Biochemist: The target is an Activator of Hsp90 ATPase homologue 1/2-like C-terminal domain-containing protein from Actinomycetes, possibly just one domain of it.

Its sequence is: MGKPEFVYVIYIQTTAEKLYQALTDPESIEIYMGGYGPESSWETGAPVRWKMDPDGEFEETGQRVLEAAPGKRLAYTWHTLQPMHRQMFDFASDEEWDRAVRERSKVAFDMEPAEEPEMGIKLTLTHDGFDSADSRMLEGVSGGWVMILSTLKTLLEGGRFLDEPA

The starting minibinder, 82 residues long, is: SLSKKERHRLIWRNVFKAFAEMQKAFKKYEREGLSPQELWRMVNAIIDKHAGGDPQTAYQATNVFIDYLRYKGAAHLIKYRN

A model of the two together, with the target as the first chain:
Amino acid sequence: MGKPEFVYVIYIQTTAEKLYQALTDPESIEIYMGGYGPESSWETGAPVRWKMDPDGEFEETGQRVLEAAPGKRLAYTWHTLQPMHRQMFDFASDEEWDRAVRERSKVAFDMEPAEEPEMGIKLTLTHDGFDSADSRMLEGVSGGWVMILSTLKTLLEGGRFLDEPA
Amino acid sequence: SLSKKERHRLIWRNVFKAFAEMQKAFKKYEREGLSPQELWRMVNAIIDKHAGGDPQTAYQATNVFIDYLRYKGAAHLIKYRN
């Protein structure tokens, strides 16, 4: 039985400085998180506000920056399930939903030079703190992180992928 | 006409929409024991719908799905993309 966590390692042809900037820059976040995502001053202890609708507003739901070490590590608490998510996941009862809403999780991005310099930066994403392996948030973020990190890699390596002719 | 930044936002929003549906298609493939060809037929239709004729959106949606297949341990399915 695995730990209730999502861990993903990717290699990005970039610098640690550019990667950290992309992780904290509101314009970059909007793109690779598809119009969703966090907003913060990115100082340790600062609030993290969340936009749960590309056309909506950033809202406070109690999230905070856990660690902000430029070019090395960024960690913050993740948003909780919101009313919109209830319809995405089939909850059997109000009681099940109320328990799921109380779950808290956190993410950490760790950046270090790849052992082989041509591979650039090794980025490790850890999303943990889930109540159990059956967490609906864990289920939802596991697919979502693949999309987010694939997009982040494309943006950092490859403005040319988006700018190349079809 | 859209600025470069606005065009990038539109591409990725459409890719995100396509990806949500492609994940459902992959779950259906697994659950119902569909063929790899049936999977790609569903996925390609989803990509075409959300790309709306924009080749860059189709390209990026395809790449994201390929990354998803690798994550799922299903990289052997990539060759059936046709």

Where does it sit?

Structural biologist: Its first and third helices lie against the target helix bearing V146, M147 and S150, reaching the target's E30 to G34 stretch and strand residues F6 and Y8. All structures and outcomes here are computed predictions, untested by experiment.

Biochemist: Each candidate mutates the best binder so far, the incumbent. Tell me what Y71F does to affinity.

Structural biologist: Y71, in helix 3, rests against the target's F6, Y8 and V146. The mutation leaves predicted affinity about unchanged, so the incumbent stays. Phenylalanine keeps those contacts, suggesting the hydroxyl adds little.

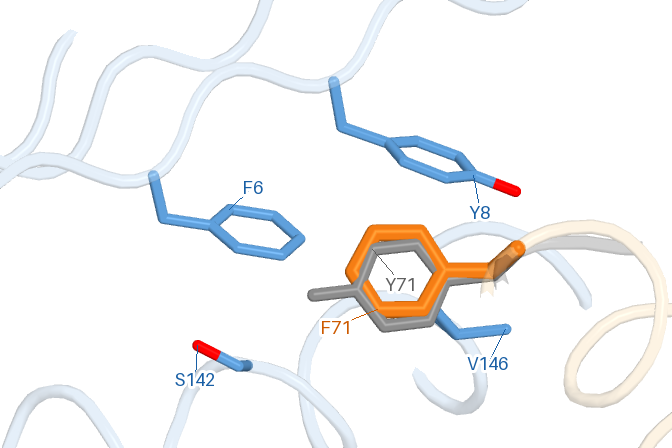
Y71F beside target F6, Y8, S142 and V146, with the old side chain gray, the new one orange and target residues blue. In every panel, a dashed line is a polar contact in that particular model; the description keeps to bonds found in a majority of the models.

Biochemist: Would M42E, at a helix 2 position with no lasting target contact, hurt the binder's grip?

Structural biologist: No, it is predicted to improve it, and this becomes the incumbent. E42 also stays off the target. Elsewhere, binder H8 gains a hydrogen bond to target E164, and binder F16 meets target I148. Any effect is presumably indirect; the contacts don't explain how.

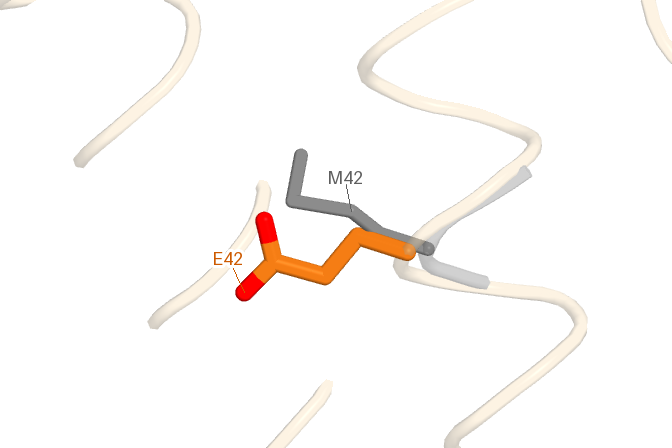
M42E, with no target residue near enough to draw.

Biochemist: How does binding shift, if at all, with K5E/F19Y/Q56E?

Structural biologist: On the target, E27 pairs with the binder's K5, G143 and M147 meet its F19, and F161 and L162 meet its Q56. Predicted binding shifts downward. Y19 hydrogen-bonds to the G143 backbone and E56 pairs with target R160, but E5 loses E27, and binder H8 and Q60 lose hydrogen bonds. The losses may outweigh the gains, though no single mutation can be blamed.

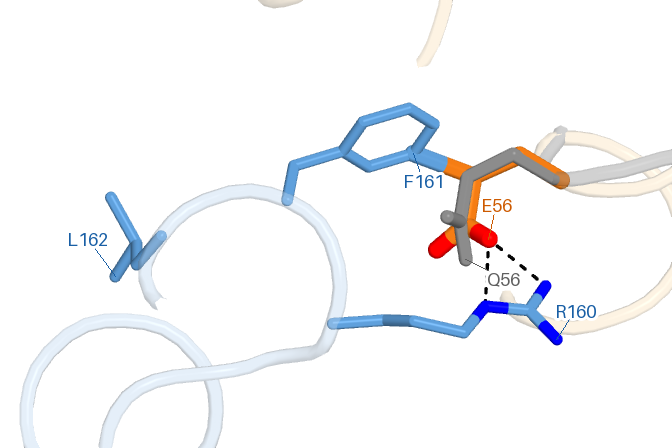
Q56E with target R160, F161 and L162.

Biochemist: In helix 1, K27 forms a salt bridge with target E139. Tell me whether K27R affects binding.

Structural biologist: It seems to: modelled binding weakens. Arginine keeps the charge but finds no stable partner. Its different shape may suit this pose poorly, though that doesn't establish that the bridge is essential.

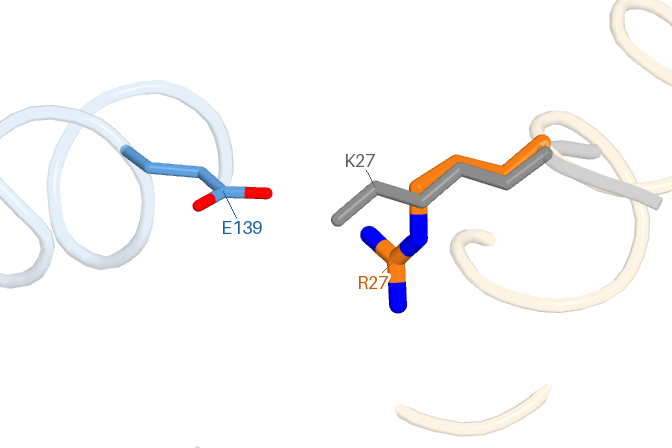
K27R with target E139.

Biochemist: V64, in helix 3, leans on target M147. V64L: good idea or bad idea?

Structural biologist: Bad idea; predicted binding drops. Leucine reaches target V146 as well, but binder R9, V15 and F16 lose contact with target E30, M147 and M33, respectively. The extra bulk probably nudges helix 1 out of place.

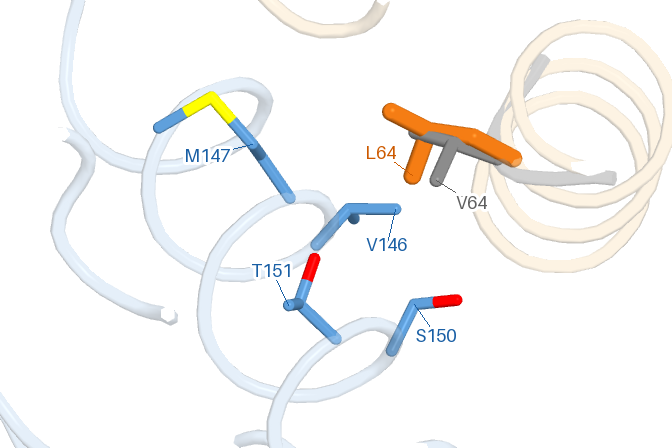
V64L among target V146, M147, S150 and T151.

Biochemist: Any binding penalty from V64Y, at that same contact with M147?

Structural biologist: Yes, a large predicted penalty. Tyrosine touches target M147 and S150 and hydrogen-bonds to T151, but the binder shifts, and its W12 leaves target I31 and T151. A new hydrogen bond apparently cannot pay for crowding.

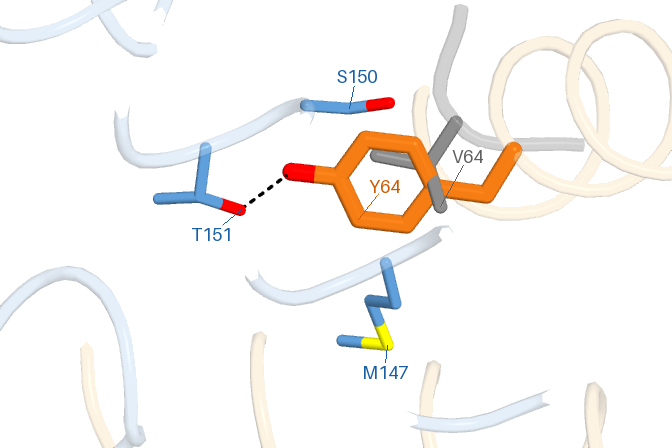
V64Y beside target M147, S150 and T151.

Biochemist: What does K5V/W12I/Y59S do to affinity?

Structural biologist: K5 pairs with target E27, W12 covers target I31, T151 and T154, and Y59 touches target R160. Computed affinity stays about level, and the incumbent remains. V5 grazes target E30, I12 keeps only T151, and S59 loses contact. The pose moves, and new interactions may compensate, including binder K4 with target D163 and binder Q60 with target T154.

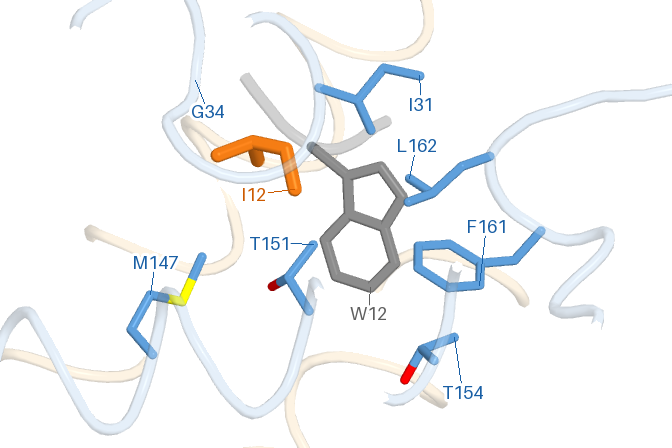
W12I amid target I31, G34, M147, T151, T154, F161 and L162.

Biochemist: Would R7E/Q56N/V64A hurt the grip?

Structural biologist: R7 brushes target E164, Q56 lies against target F161 and L162, and V64 meets target M147. Yes, binding is expected to weaken. E7 loses contact, N56 keeps F161 and hydrogen-bonds to the L162 backbone, and A64 still reaches M147. Alanine may underfill the space, or E7 may repel E164; the effects can't be separated.

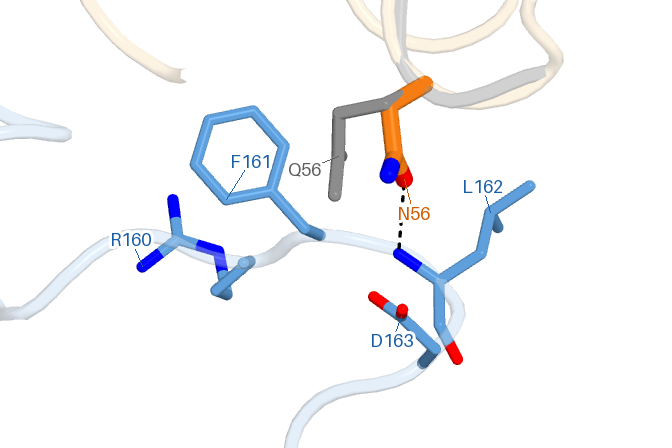
Q56N near target R160, F161, L162 and D163.

Biochemist: Q23, in helix 1, sits against target G143. Can you tell me how binding shifts with Q23M?

Structural biologist: It doesn't shift appreciably in the prediction, so Q23 stays. Methionine also covers G143, suggesting that this contact doesn't need an amide.

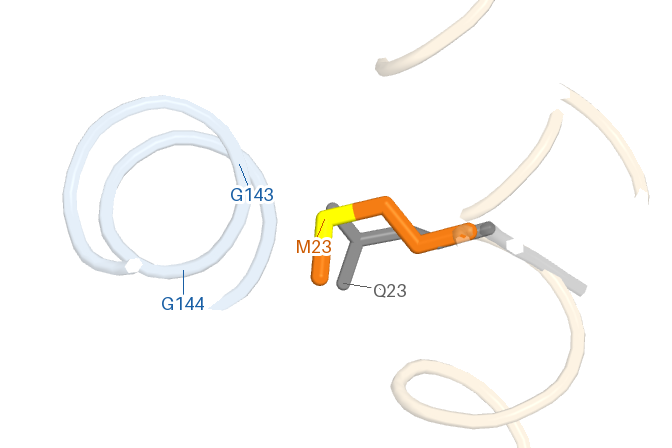
Q23M beside target G143 and G144.

Biochemist: D67, in helix 3, touches and hydrogen-bonds to target S150. Does D67Y affect binding?

Structural biologist: It seems to: predicted binding weakens sharply. Tyrosine still touches S150 but loses the hydrogen bond. A bulky ring is probably a poor substitute for a compact carboxylate facing a serine hydroxyl.

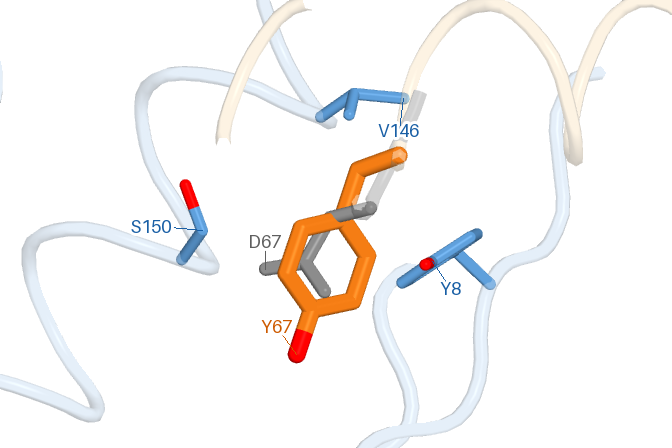
D67Y with target Y8, V146 and S150.

Biochemist: And D67N, at the same hydrogen bond to S150: good idea or bad?

Structural biologist: Bad; computed binding drops steeply. Asparagine keeps the hydrogen bond, though it packs less closely, and binder Q60 loses its bond to the target's R160 backbone. Both replacements remove the negative charge, so the carboxylate itself probably matters, perhaps as a stronger acceptor.

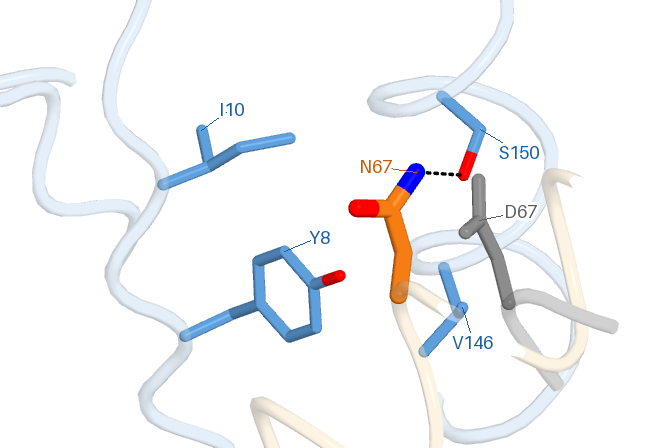
D67N with target Y8, I10, V146 and S150.

Biochemist: Any penalty from R13H/Q23Y/K27P, all in helix 1?

Structural biologist: R13 skims target G34, P54 and D55, Q23 meets target G143, and K27 pairs with target E139. Yes, a predicted penalty. Y23 keeps G143, while H13 and P27 make no lasting contact. Proline lacks a backbone amide hydrogen and may disturb the helix, but its share isn't isolated.

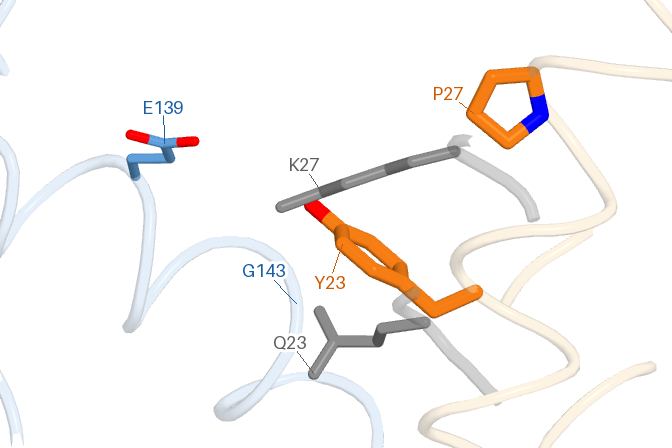
Q23Y/K27P with target E139 and G143.

Biochemist: Tell me what V64W does to affinity, replacing the valine against target M147.

Structural biologist: It lowers predicted affinity greatly. No reliable bound arrangement emerges, so there are no new contacts to describe. Tryptophan is probably too large for the space.

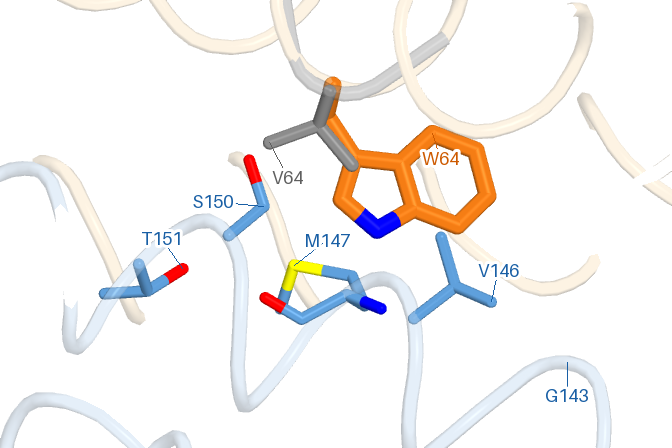
V64W laid onto the earlier design's pose, with target G143, V146, M147, S150 and T151.

Biochemist: Would K5R/Q56N/V64F hurt the grip?

Structural biologist: K5 pairs with target E27, Q56 meets target F161 and L162, and V64 touches target M147. Yes, modelled binding is far weaker, again without a dependable pose. A ring at 64 is the natural suspect, given tyrosine and tryptophan, although the other mutations may contribute.

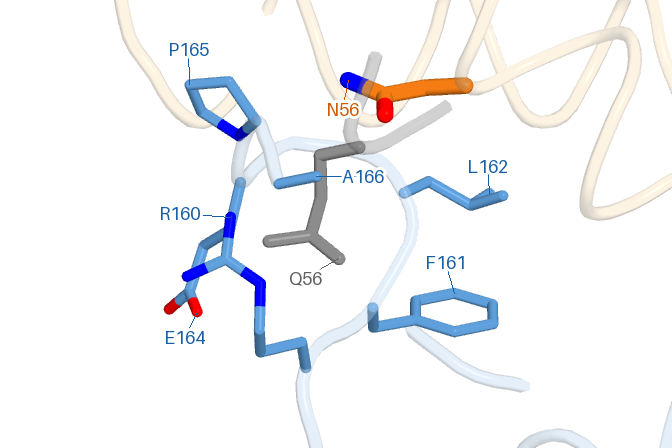
Q56N with target R160, F161, L162, E164, P165 and A166.

Biochemist: How does binding shift, if at all, with K4I/K27E/Y71F?

Structural biologist: K4 has no stable contact, K27 pairs with target E139, and Y71 covers target F6, Y8 and V146. Predicted binding shifts strongly upward, making this the incumbent. Neither I4 nor E27 holds the target, and F71 keeps the same partners. The pose changes, however: binder K5 meets target E30, and binder R9 hydrogen-bonds to the target's P54 backbone, despite nearing its positive K51. That reseating may explain the gain, but no one mutation can take credit.

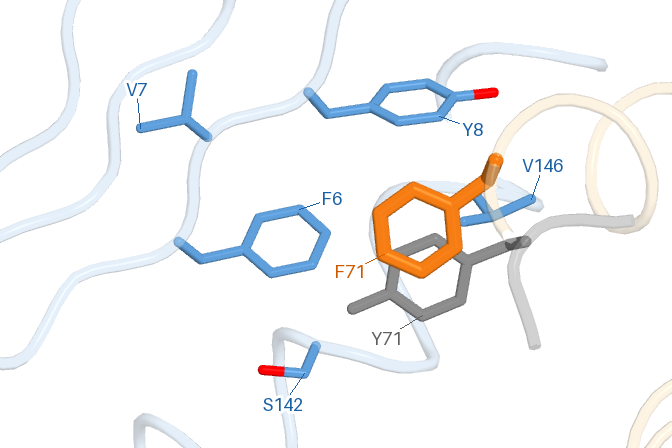
Y71F with target F6, V7, Y8, S142 and V146.

Biochemist: Tell me whether Q23R/Q60R/V64I affects binding.

Structural biologist: Q23 now grazes target G143, Q60 hydrogen-bonds to target T151 and T154 while touching F161, and V64 meets target M147. It seems to: expected binding weakens greatly. R23 still grazes G143, R60 keeps only F161, and I64 adds target S150. Binder N63 also loses its bond to T154. Losing the threonine bonds is a plausible cause, possibly alongside crowding at 64.

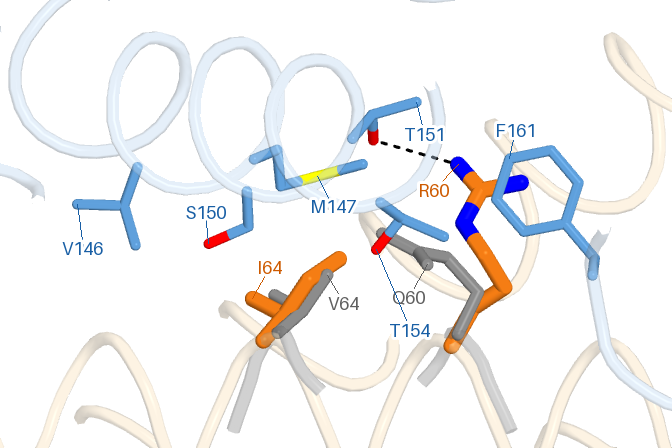
Q60R/V64I among target V146, M147, S150, T151, T154 and F161.

Biochemist: F71 lies on target F6, Y8 and V146. F71Y: good idea or bad idea?

Structural biologist: Neither, really. Predicted binding holds steady, and the incumbent keeps F71. Tyrosine makes the same contacts, which suggests the earlier gain comes from K4I, K27E or both.

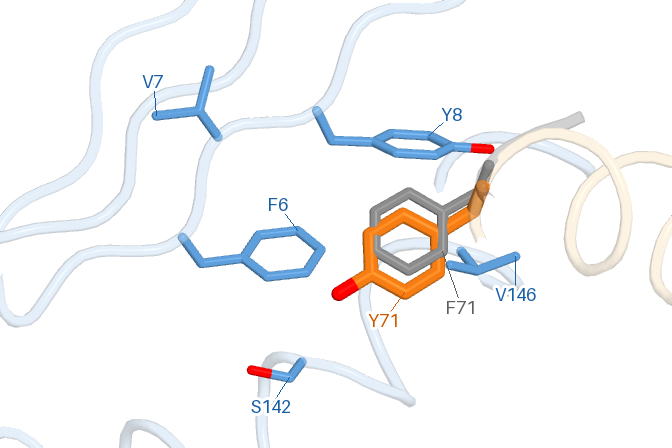
F71Y beside target F6, V7, Y8, S142 and V146.

Biochemist: Any penalty from F71H, on that same F6, Y8 and V146 patch?

Structural biologist: Yes, a large one is predicted. Histidine keeps target F6 and Y8 but loses V146, and binder N63 loses its bond to target T154. The smaller, more polar ring probably covers this hydrophobic surface poorly.

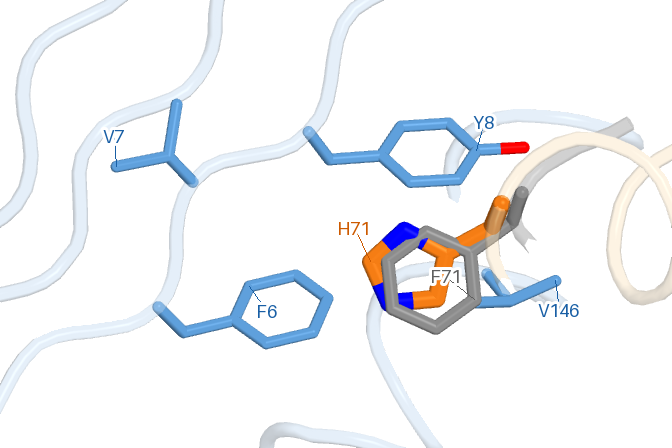
F71H beside target F6, V7, Y8 and V146.

Biochemist: Which design comes out best overall?

Structural biologist: The one carrying K4I/K27E/M42E/Y71F, predicted to bind far better than the start, with a confidently modelled interface.

Its sequence is: SLSIKERHRLIWRNVFKAFAEMQKAFEKYEREGLSPQELWREVNAIIDKHAGGDPQTAYQATNVFIDYLRFKGAAHLIKYRN

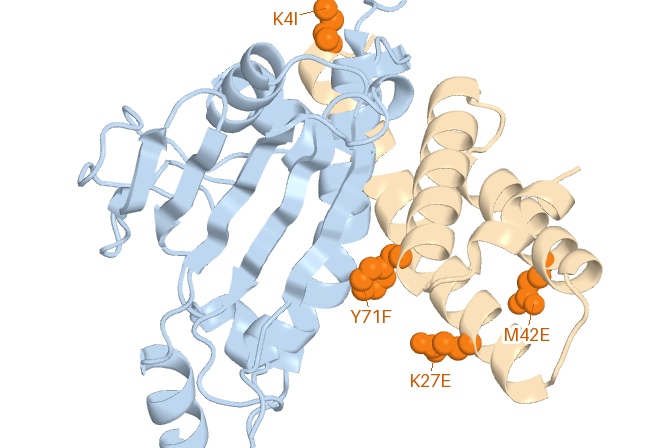
The whole final complex, with the target pale blue, the binder pale orange and side chains that differ from the start as orange spheres.

Biochemist: So what does this target want from a binder?

Structural biologist: The predictions favor a hydrophobic cluster around target M147, supplied by binder W12, V15, F16, F19 and V64. In the best pose, W12 also hydrogen-bonds to the target's Y32 backbone, and binder R9 pairs with target E30 and D55, though no candidate isolates those roles.

Along helix 3, they favor valine at 64, aspartate at 67 facing target S150, and phenylalanine or tyrosine at 71 spanning target F6, Y8 and V146. Binder Q60 and N63 offer amides to the target's threonines and look worth keeping, on less direct evidence. Avoid extra bulk at 64, loss of the carboxylate at 67, and histidine at 71.

The predicted gains come with mutations at 42 and at 4 or 27, whose new side chains make no lasting target contact. The predictions therefore favor preserving the central contacts and varying the positions outside them.